# Side-chain preferences of a minibinder against a bacterial mobile element protein

The surface that the starting binder covers on this bacterial mobile element protein is largely helical and falls into two patches. One, near the N-terminus, centres on a tryptophan. The other, toward the C-terminus, is a stretch of hydrophobic side chains bordered by arginine and lysine. All structures and binding outcomes described here are computed predictions, with no affinity measurements behind them.

Target sequence: MLDPVWKAITPEQYGLIERMLLERISLAGIARVLQISEDTVQRYVNPKAESVLEQVEVSAKPKKPLTVQMDELWSFVDDKHHQQWVWLAIDAQTREIVGVHIGERSAQSAKALWNSMPAVYRQCAVIYTDHWSAYGAVLPKKRHRSVGKDSGLTSYIERFNNTLRQRVSRLVRKCLSFSKKLENHIAAIWNFVHHYNATRRRKLVLA

Starting binder sequence: GPDNFEEIERLRKELERLFAEMEKVENPSDELEDEFVREAKKIYRKMIKYAKSKLLRRAIRGYVYMKFVEYFLRPDD

Backbone model:
């Protein structure tokens, strides 16, 4: 975890940033005056959840048969009227999350999930999903397998989804007083994915 | 009054210790977890008392939110 933003600037710089914002000086201008990065100023002015890389980080894969499971889960952000869906893909062998997209429940989101995966998965993987037609519209037909839940062939992504849903539910129930902006929700999901994948990578190296 | 960064930093370290202790607890009860959250929120409220700037208060809130995210959304071992 990065140091808190207030440790990245001096108390004097805090005061100057506030005054320059009141004079409507741009974030780029503030950064130039204080000789600090624009990213630092942005983090102070818009203290959303730490800037999180919105790209999966997974162990290197050779070109060989790979197996992926995909699913989506319903999520809340601000209230029940602003539904968001978390779209996820998991490598069935390493159990790393290899694709992530947050958006509406649509074929467009399924395509965004597909495009979020590293190229080796798009080129080589067999993909298991439920029977929802959006997956069939987007995924390569020769490598897509629509399966029932009793097959067990989507069990890893289903288990991950259950864990994620439970953890998000507990966070929301216990910590409601914090900002509920969509971007913080997205950052929280990406943070979970990154920590999960880091744990998986550690286990793969040690195995 | 002015922002008291020294006290905010002392309280941040106290908060880090609290989260580190809870991370060691395997399968905590709801009651223990509720107590932990109450203690963490007490520390947060103290930090806010020392932060008079609205932007600093927002930064503290974002930081504390991410500590809860890291704890509640941590993966299973």
């Amino acid at each position: 975890m990065l140091d808190p933003v207030w440790k990245a600037i001096t108390p004097e710089q805090y005061g100057l940033i506030e005054r320059m914002l009141l004079e409507r000086i741009s974030l780029a201008g503030i950064a130039r005056v204080l000789q600090i990065s624009e990213d630092t100023v942005q983090r102070y002015v818009n203290p959303k959840a730490e800037s999180v890389l919105e790209q999966v980080e997974v162990s290197a894969k050779p070109k060989k048969p790979l197996t992926v499971q995909m699913d989506e889960l319903w999520s809340f952000v601000d209230d029940k009227h602003h539904q968001q869906w978390v779209w996820l893909a998991i490598d069935a062998q390493t159990r790393e999350i290899v694709g992530v997209h947050i958006g509406e429940r649509s074929a467009q989101s399924a395509k965004a999930l597909w495009n979020s995966m590293p190229a080796v998965y798009r080129q080589c993987a067999v993909i298991y999903t439920d029977h929802w037609s959006a997956y069939g519209a987007v995924l390569p037909k020769k490598r897509h397998r629509s399966v029932g839940k009793d097959s067990g062939l989507t069990s890893y992504i289903e288990r991950f989804n259950n864990t994620l849903r439970q953890r998000v539910s507990r966070l929301v129930r216990k910590c409601l007083s914090f900002s509920k902006k969509l971007e913080n929700h997205i950052a929280a999901i990406w943070n979970f994915v990154h920590h999960y994948n880091a744990t998986r990578r550690r286990k793969l190296v040690l195995a | 009054g002015p922002d008291n960064f020294e006290e905010i930093e002392r309280l941040r370290k106290e908060l880090e210790r609290l989260f580190a202790e809870m991370e060691k607890v395997e399968n905590p009860s709801d009651e223990l977890e509720d107590e932990f959250v109450r203690e963490a929120k007490k520390i947060y409220r103290k930090m806010i008392k020392y932060a008079k700037s609205k932007l600093l208060r927002r930064a503290i809130r974002g930081y504390v939110y991410m500590k809860f995210v890291e704890y509640f959304l941590r993966p299973d071992d």

The binder has 77 residues and three helices. Helix 1 meets target Trp6, helix 2 offers acidic residues to target Arg170 and Lys174, and helix 3 spans both patches. Every substitution is made in the binder, and each design is built from and compared with the best one so far, called the reference.

## Helix 3 and the loop that follows it

Design 1, R61V, is predicted to be deleterious. Arg61 in helix 3 lies against target Phe178, and with valine there the binder cannot be placed reliably. A short, branched side chain probably lacks the reach to cover that ring.

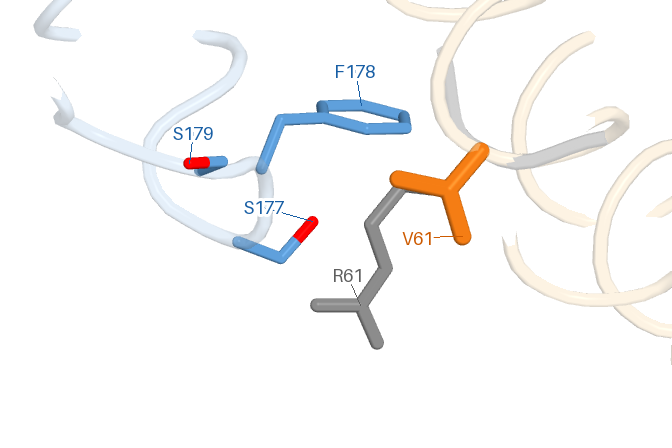
R61V laid onto the earlier pose near target Ser177, Phe178 and Ser179, with the old side chain gray, the new one orange and target residues blue. Only one of the repeated predictions is pictured each time, with dashes for its possible hydrogen bonds; the discussion ignores those that don't recur across predictions.

Design 2 combines L55S, I60Y and V69A in helix 3, with a beneficial predicted effect. Leu55 rests against target Glu18 and Tyr44, whereas serine hydrogen-bonds to target Glu38. Position 60 trades target Trp6 for Val45, and Ala69 only grazes target Leu171 and Ala188, against which valine fits closely. The binder shifts, taking its Phe5 from target Pro11 and Tyr14 to Leu21 and Leu22. No single substitution can be credited, and all three enter the reference.

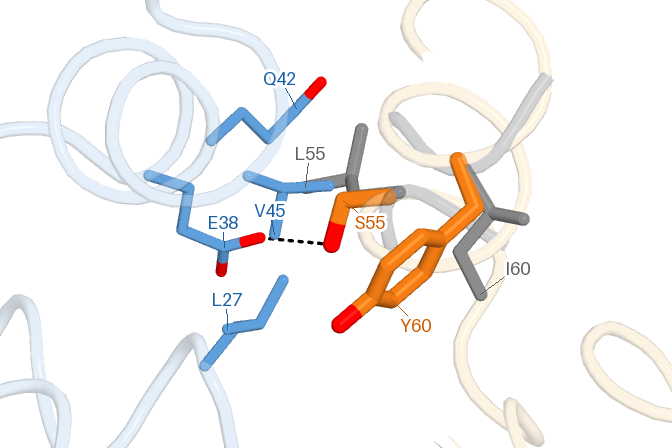
L55S and I60Y near target Leu27, Glu38, Gln42 and Val45, with the old binder laid onto the new pose.

For design 3, R74M, the prediction is beneficial. Arg74, in the loop after helix 3, hydrogen-bonds through the backbone to target Arg167. Methionine instead settles against target Asn191, Phe192 and His195, the last two previously met by binder Pro75, while binder Leu73 takes over the bond to Arg167. A flexible, nonpolar side chain plausibly suits this partly aromatic surface better than a charged one. Met74 is carried forward.

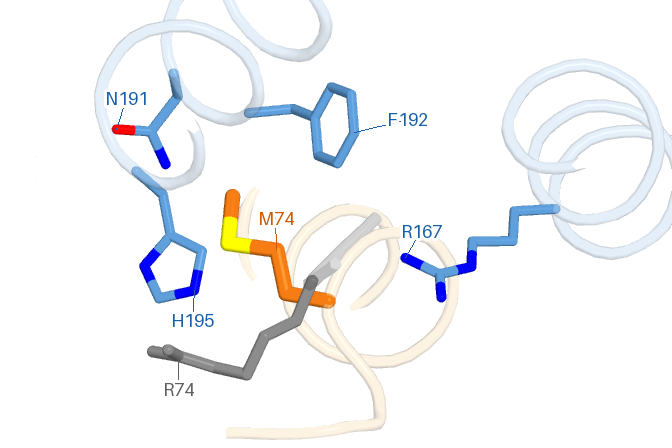
R74M beside target Arg167, Asn191, Phe192 and His195.

## The surface around target Leu171 and Cys175

F68Y, in design 4, is predicted to be strongly deleterious. Phe68 in helix 3 contacts target Cys175. Tyrosine keeps that contact and adds target Phe178, although binder Arg61 loses target Ser179. These changes hardly explain so large a penalty, which may reflect the cost of placing a hydroxyl in nonpolar surroundings without a hydrogen-bond partner.

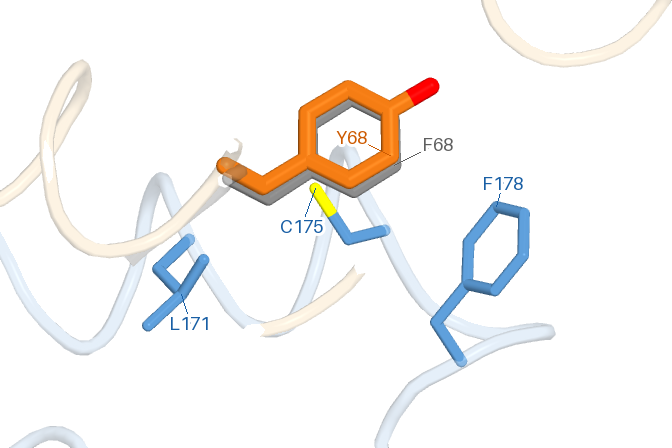
F68Y among target Leu171, Cys175 and Phe178.

A strongly deleterious effect is also predicted for design 5, F72V. One turn further along helix 3, Phe72 covers target Arg170, Leu171 and Lys174. Valine retains the first two and touches Arg167, but loses Lys174, and binder Tyr65 and Met66 lose target Phe178 and Asn191, respectively. The broad ring seems to span the leucine and the long aliphatic stems of the basic residues in a way that valine cannot.

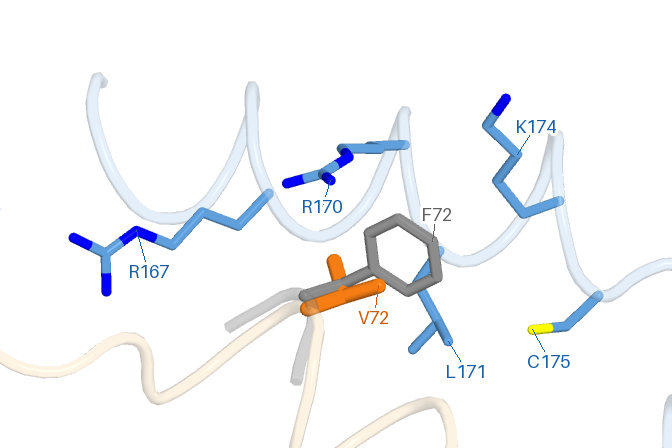
F72V beside target Arg167, Arg170, Leu171, Lys174 and Cys175.

Design 6 brings together E6S, Y65F and A69R and is predicted to be strongly deleterious. In the reference, Glu6 of helix 1 touches target Leu22, while Tyr65 of helix 3 contacts target Leu171, Phe178, Ser179 and Asn184 and hydrogen-bonds to His185. The variant has no dependable placement. Phenylalanine lacks the tyrosine hydroxyl, and arginine brings bulk and charge toward target Leu171 and Ala188. Either could matter, but the three effects cannot be separated.

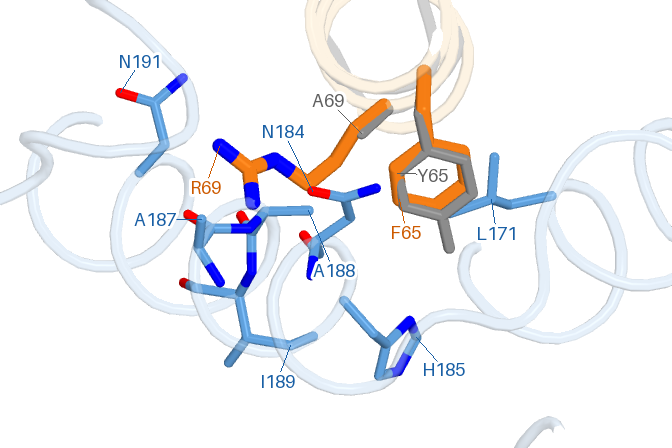
Y65F and A69R laid onto the earlier pose, near target Leu171, Asn184, His185 and Ala188.

## The flanks of target Phe178 and Lys174

Together, K41Q, R61W and G62T in design 7 are deleterious in the prediction. Gln41 in helix 2 preserves lysine's hydrogen bond to target Ser177 and its contact with Phe178. Trp61 stays against target Phe178, bonds to its backbone and exchanges Ser179 for Lys181. Thr62 reaches target Ala49, where glycine only brushes Asn184. The binder moves, however, and its Glu70 loses a salt bridge to target Lys48, so the local gains may come at a cost elsewhere.

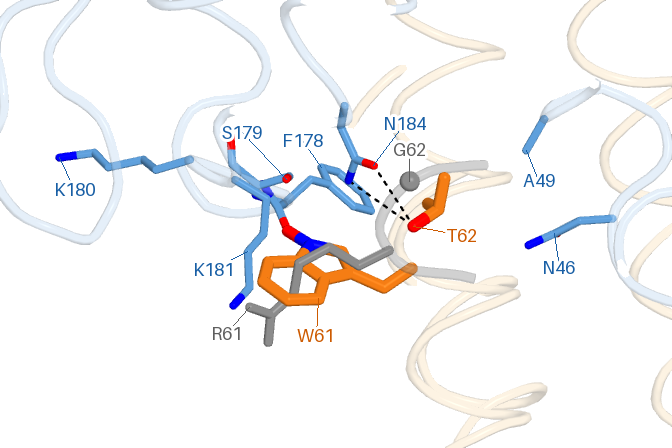
R61W and G62T near target Ala49, Phe178, Ser179, Lys181 and Asn184.

Design 8, with S55N, F68L and F72L, is predicted to be strongly deleterious. Ser55, which in the reference hydrogen-bonds to target Gln42, gives way to an asparagine lying against target Leu27 and Val45, and the pose changes. Both leucines keep the partners of the rings they replace, and Leu72 adds a backbone hydrogen bond to target Arg170. Touching the same residues may not make up for lost aromatic surface, although S55N could also be responsible.

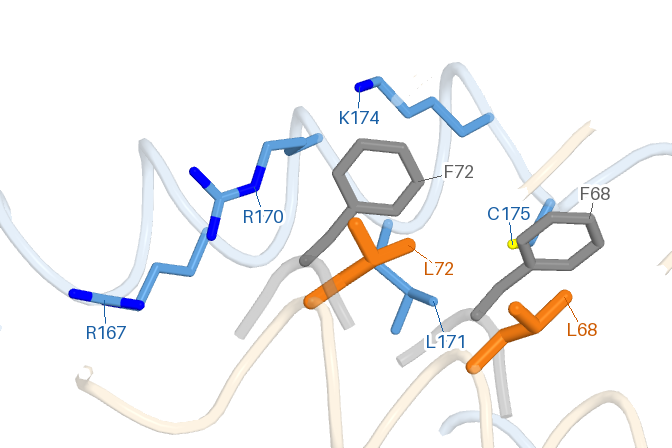
F68L and F72L beside target Arg167, Arg170, Leu171, Lys174 and Cys175.

With E6K, R58Y and R61V, design 9 has a strongly deleterious predicted outcome. Lys6 loosens the contact with target Leu22. Arg58 in helix 3 only skims target Asp39 and Gln42, and tyrosine finds no lasting partner. Val61 loses target Ser179 and scarcely reaches Phe178, which agrees with design 1, where this substitution stands alone.

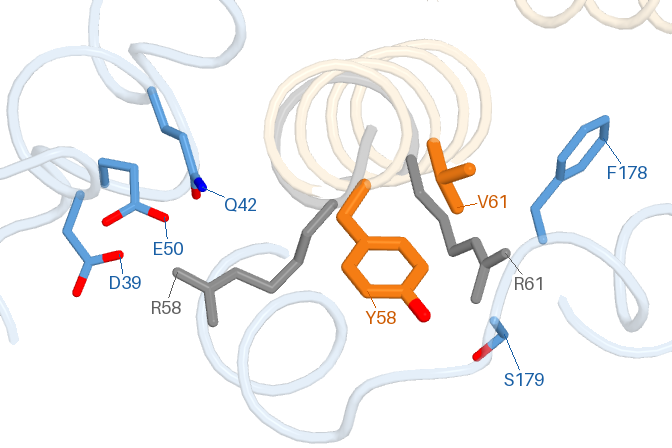
R58Y and R61V near target Asp39, Gln42, Phe178 and Ser179.

The combination of E33A, S53L and R61K in design 10 is predicted to be strongly deleterious. Glu33 in helix 2 forms salt bridges with target Arg170 and Lys174, whereas alanine merely touches Lys174. Leu53, in the loop before helix 3, meets target Leu21, where serine lightly touches Leu27. Lys61 keeps target Phe178 and exchanges Ser179 for a hydrogen bond to the backbone of Ser177. Losing the acid is a plausible cause, although the binder shifts and its Asp30 now pairs with target Arg170.

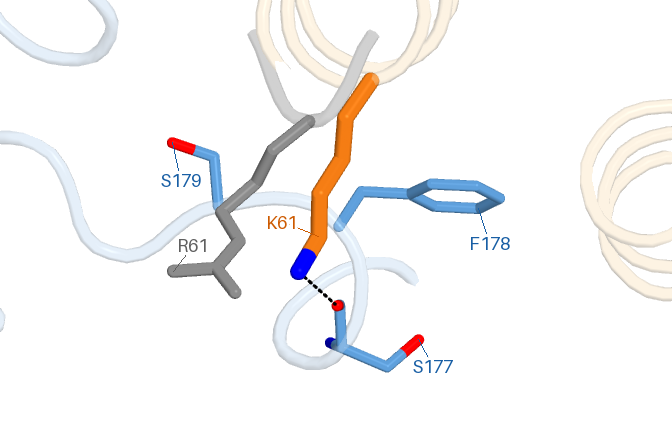
R61K beside target Ser177, Phe178 and Ser179.

## The edges of the interface

Design 11 carries Y63L, E70S and M74R, for which the prediction is deleterious. In helix 3, position 63 gives up target Asn46 for a glancing contact with Pro47, and Ser70 cannot maintain the salt bridge to target Lys48. Arg74 returns to its backbone bond with target Arg167, leaving Phe192 and His195 to binder Pro75 in a shifted pose. This fits the preference for methionine seen in design 3, though the other substitutions may contribute.

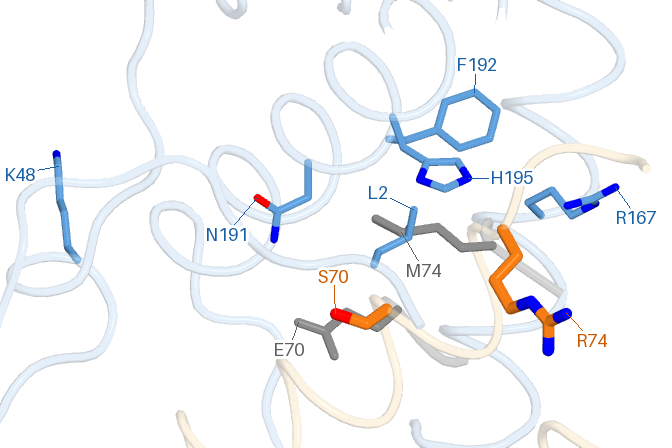
E70S and M74R near target Lys48, Arg167, Asn191, Phe192 and His195.

F5V, G62N and E70R make up design 12, which is predicted to be strongly deleterious. None of the new side chains holds a stable contact. Position 5 loses target Leu21, position 62 its slight touch on Asn184, and position 70 its salt bridge to Lys48. Arginine may be repelled by that lysine, but the whole binder moves and the cause remains unresolved.

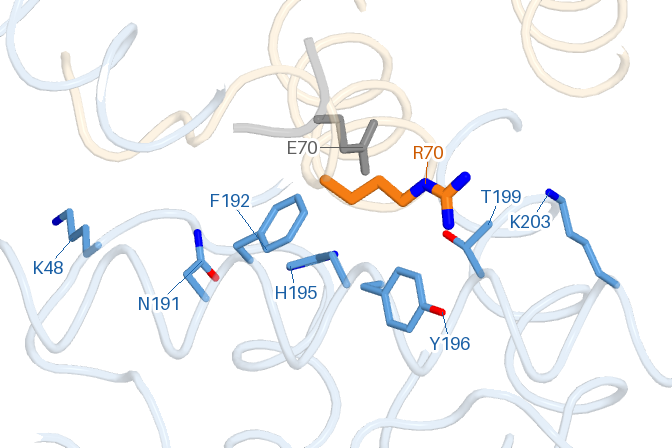
E70R with target Lys48, Asn191, Phe192 and His195.

Design 13 introduces E33D, Y60I and D77H and is predicted to be beneficial. The shorter Asp33 keeps the salt bridge to target Arg170 and still touches Lys174, though without pairing with its charge. Ile60, the starting residue, leaves target Val45 for Trp6, and the terminal His77 brushes target His195, where aspartate has no regular partner. As the pose shifts, binder Ile8 and Glu9 engage target Trp6, and Phe5 moves from target Leu21 to Tyr14. Renewed coverage of the tryptophan is a reasonable explanation, although no substitution is isolated. All three join the reference.

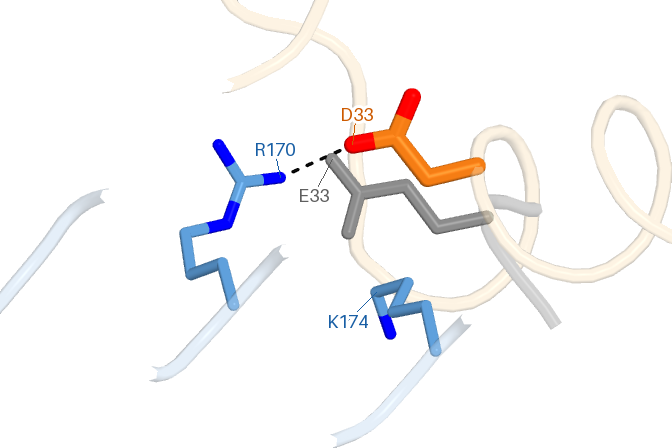
E33D beside target Arg170 and Lys174.

For A69H, design 14, the predicted effect is strongly deleterious. Ala69 sits just within reach of target Leu171 and Ala188, and with histidine no credible pose emerges. The gap appears too narrow for a large polar side chain, a reading consistent with design 6, which places arginine here.

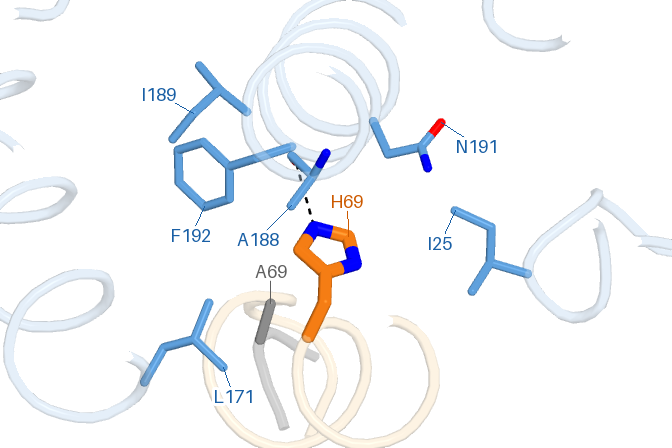
A69H among target Leu171, Ala188, Asn191 and Phe192.

Design 15, combining F5I, E6L and K67D, is predicted to be strongly deleterious. In the reference, Phe5 lies against target Trp6 and Tyr14, while Glu6 and Lys67 make only marginal contact with target Pro11 and Met1, respectively. The variant's position on the target is uncertain. Removing a ring from an aromatic cluster may be costly, but the accompanying charge changes could matter too.

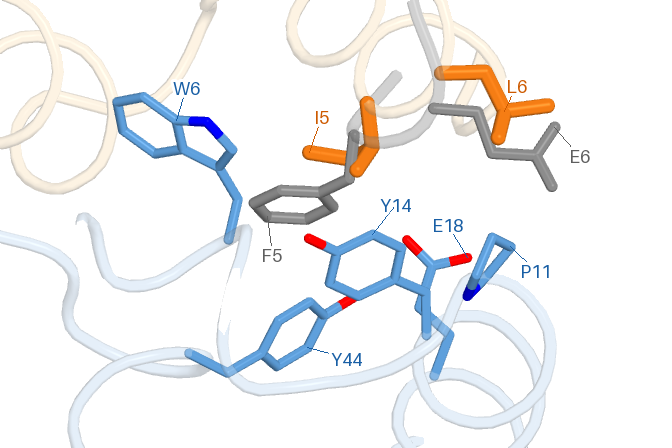
F5I and E6L laid onto the earlier pose, near target Trp6, Pro11 and Tyr14.

## What the target asks of a binder

The best design overall is design 13, which retains E33D, L55S, V69A, R74M and D77H. Its modelled interface is well defined, and it is predicted to be a large improvement on the start.

Final binder sequence: GPDNFEEIERLRKELERLFAEMEKVENPSDELDDEFVREAKKIYRKMIKYAKSKSLRRAIRGYVYMKFAEYFLMPDH

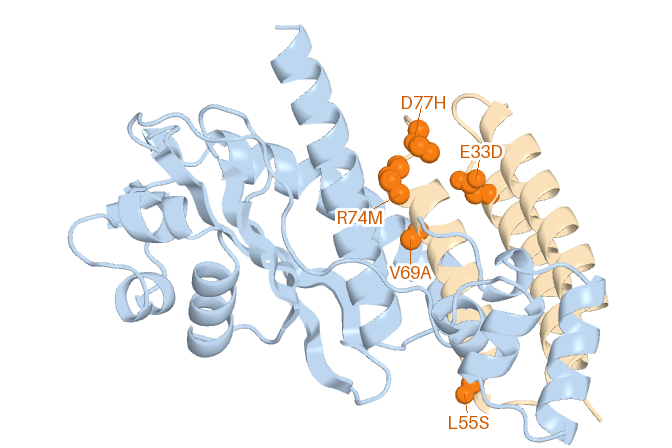
The whole final complex, with the target pale blue, the binder pale orange and side chains that differ from the start as orange spheres.

The predictions favor a binder whose helix 3 carries most of the interface. They support phenylalanine at 68 and 72 over target Cys175, Leu171 and Lys174, a long arginine at 61 against Phe178, a small residue at 69 facing Ala188, and methionine at 74 against Phe192 and His195. Binder Tyr65 and Leu73 also make broad contacts here, although neither is tested alone.

Combined substitutions suggest, less firmly, keeping an acid at 33 beside target Arg170 and surrounding target Trp6 with nonpolar side chains such as binder Phe5 and Ile60. The changes most clearly disfavored in the predictions are valine at 61 or 72, an added hydroxyl at 68, and a bulky polar residue at 69.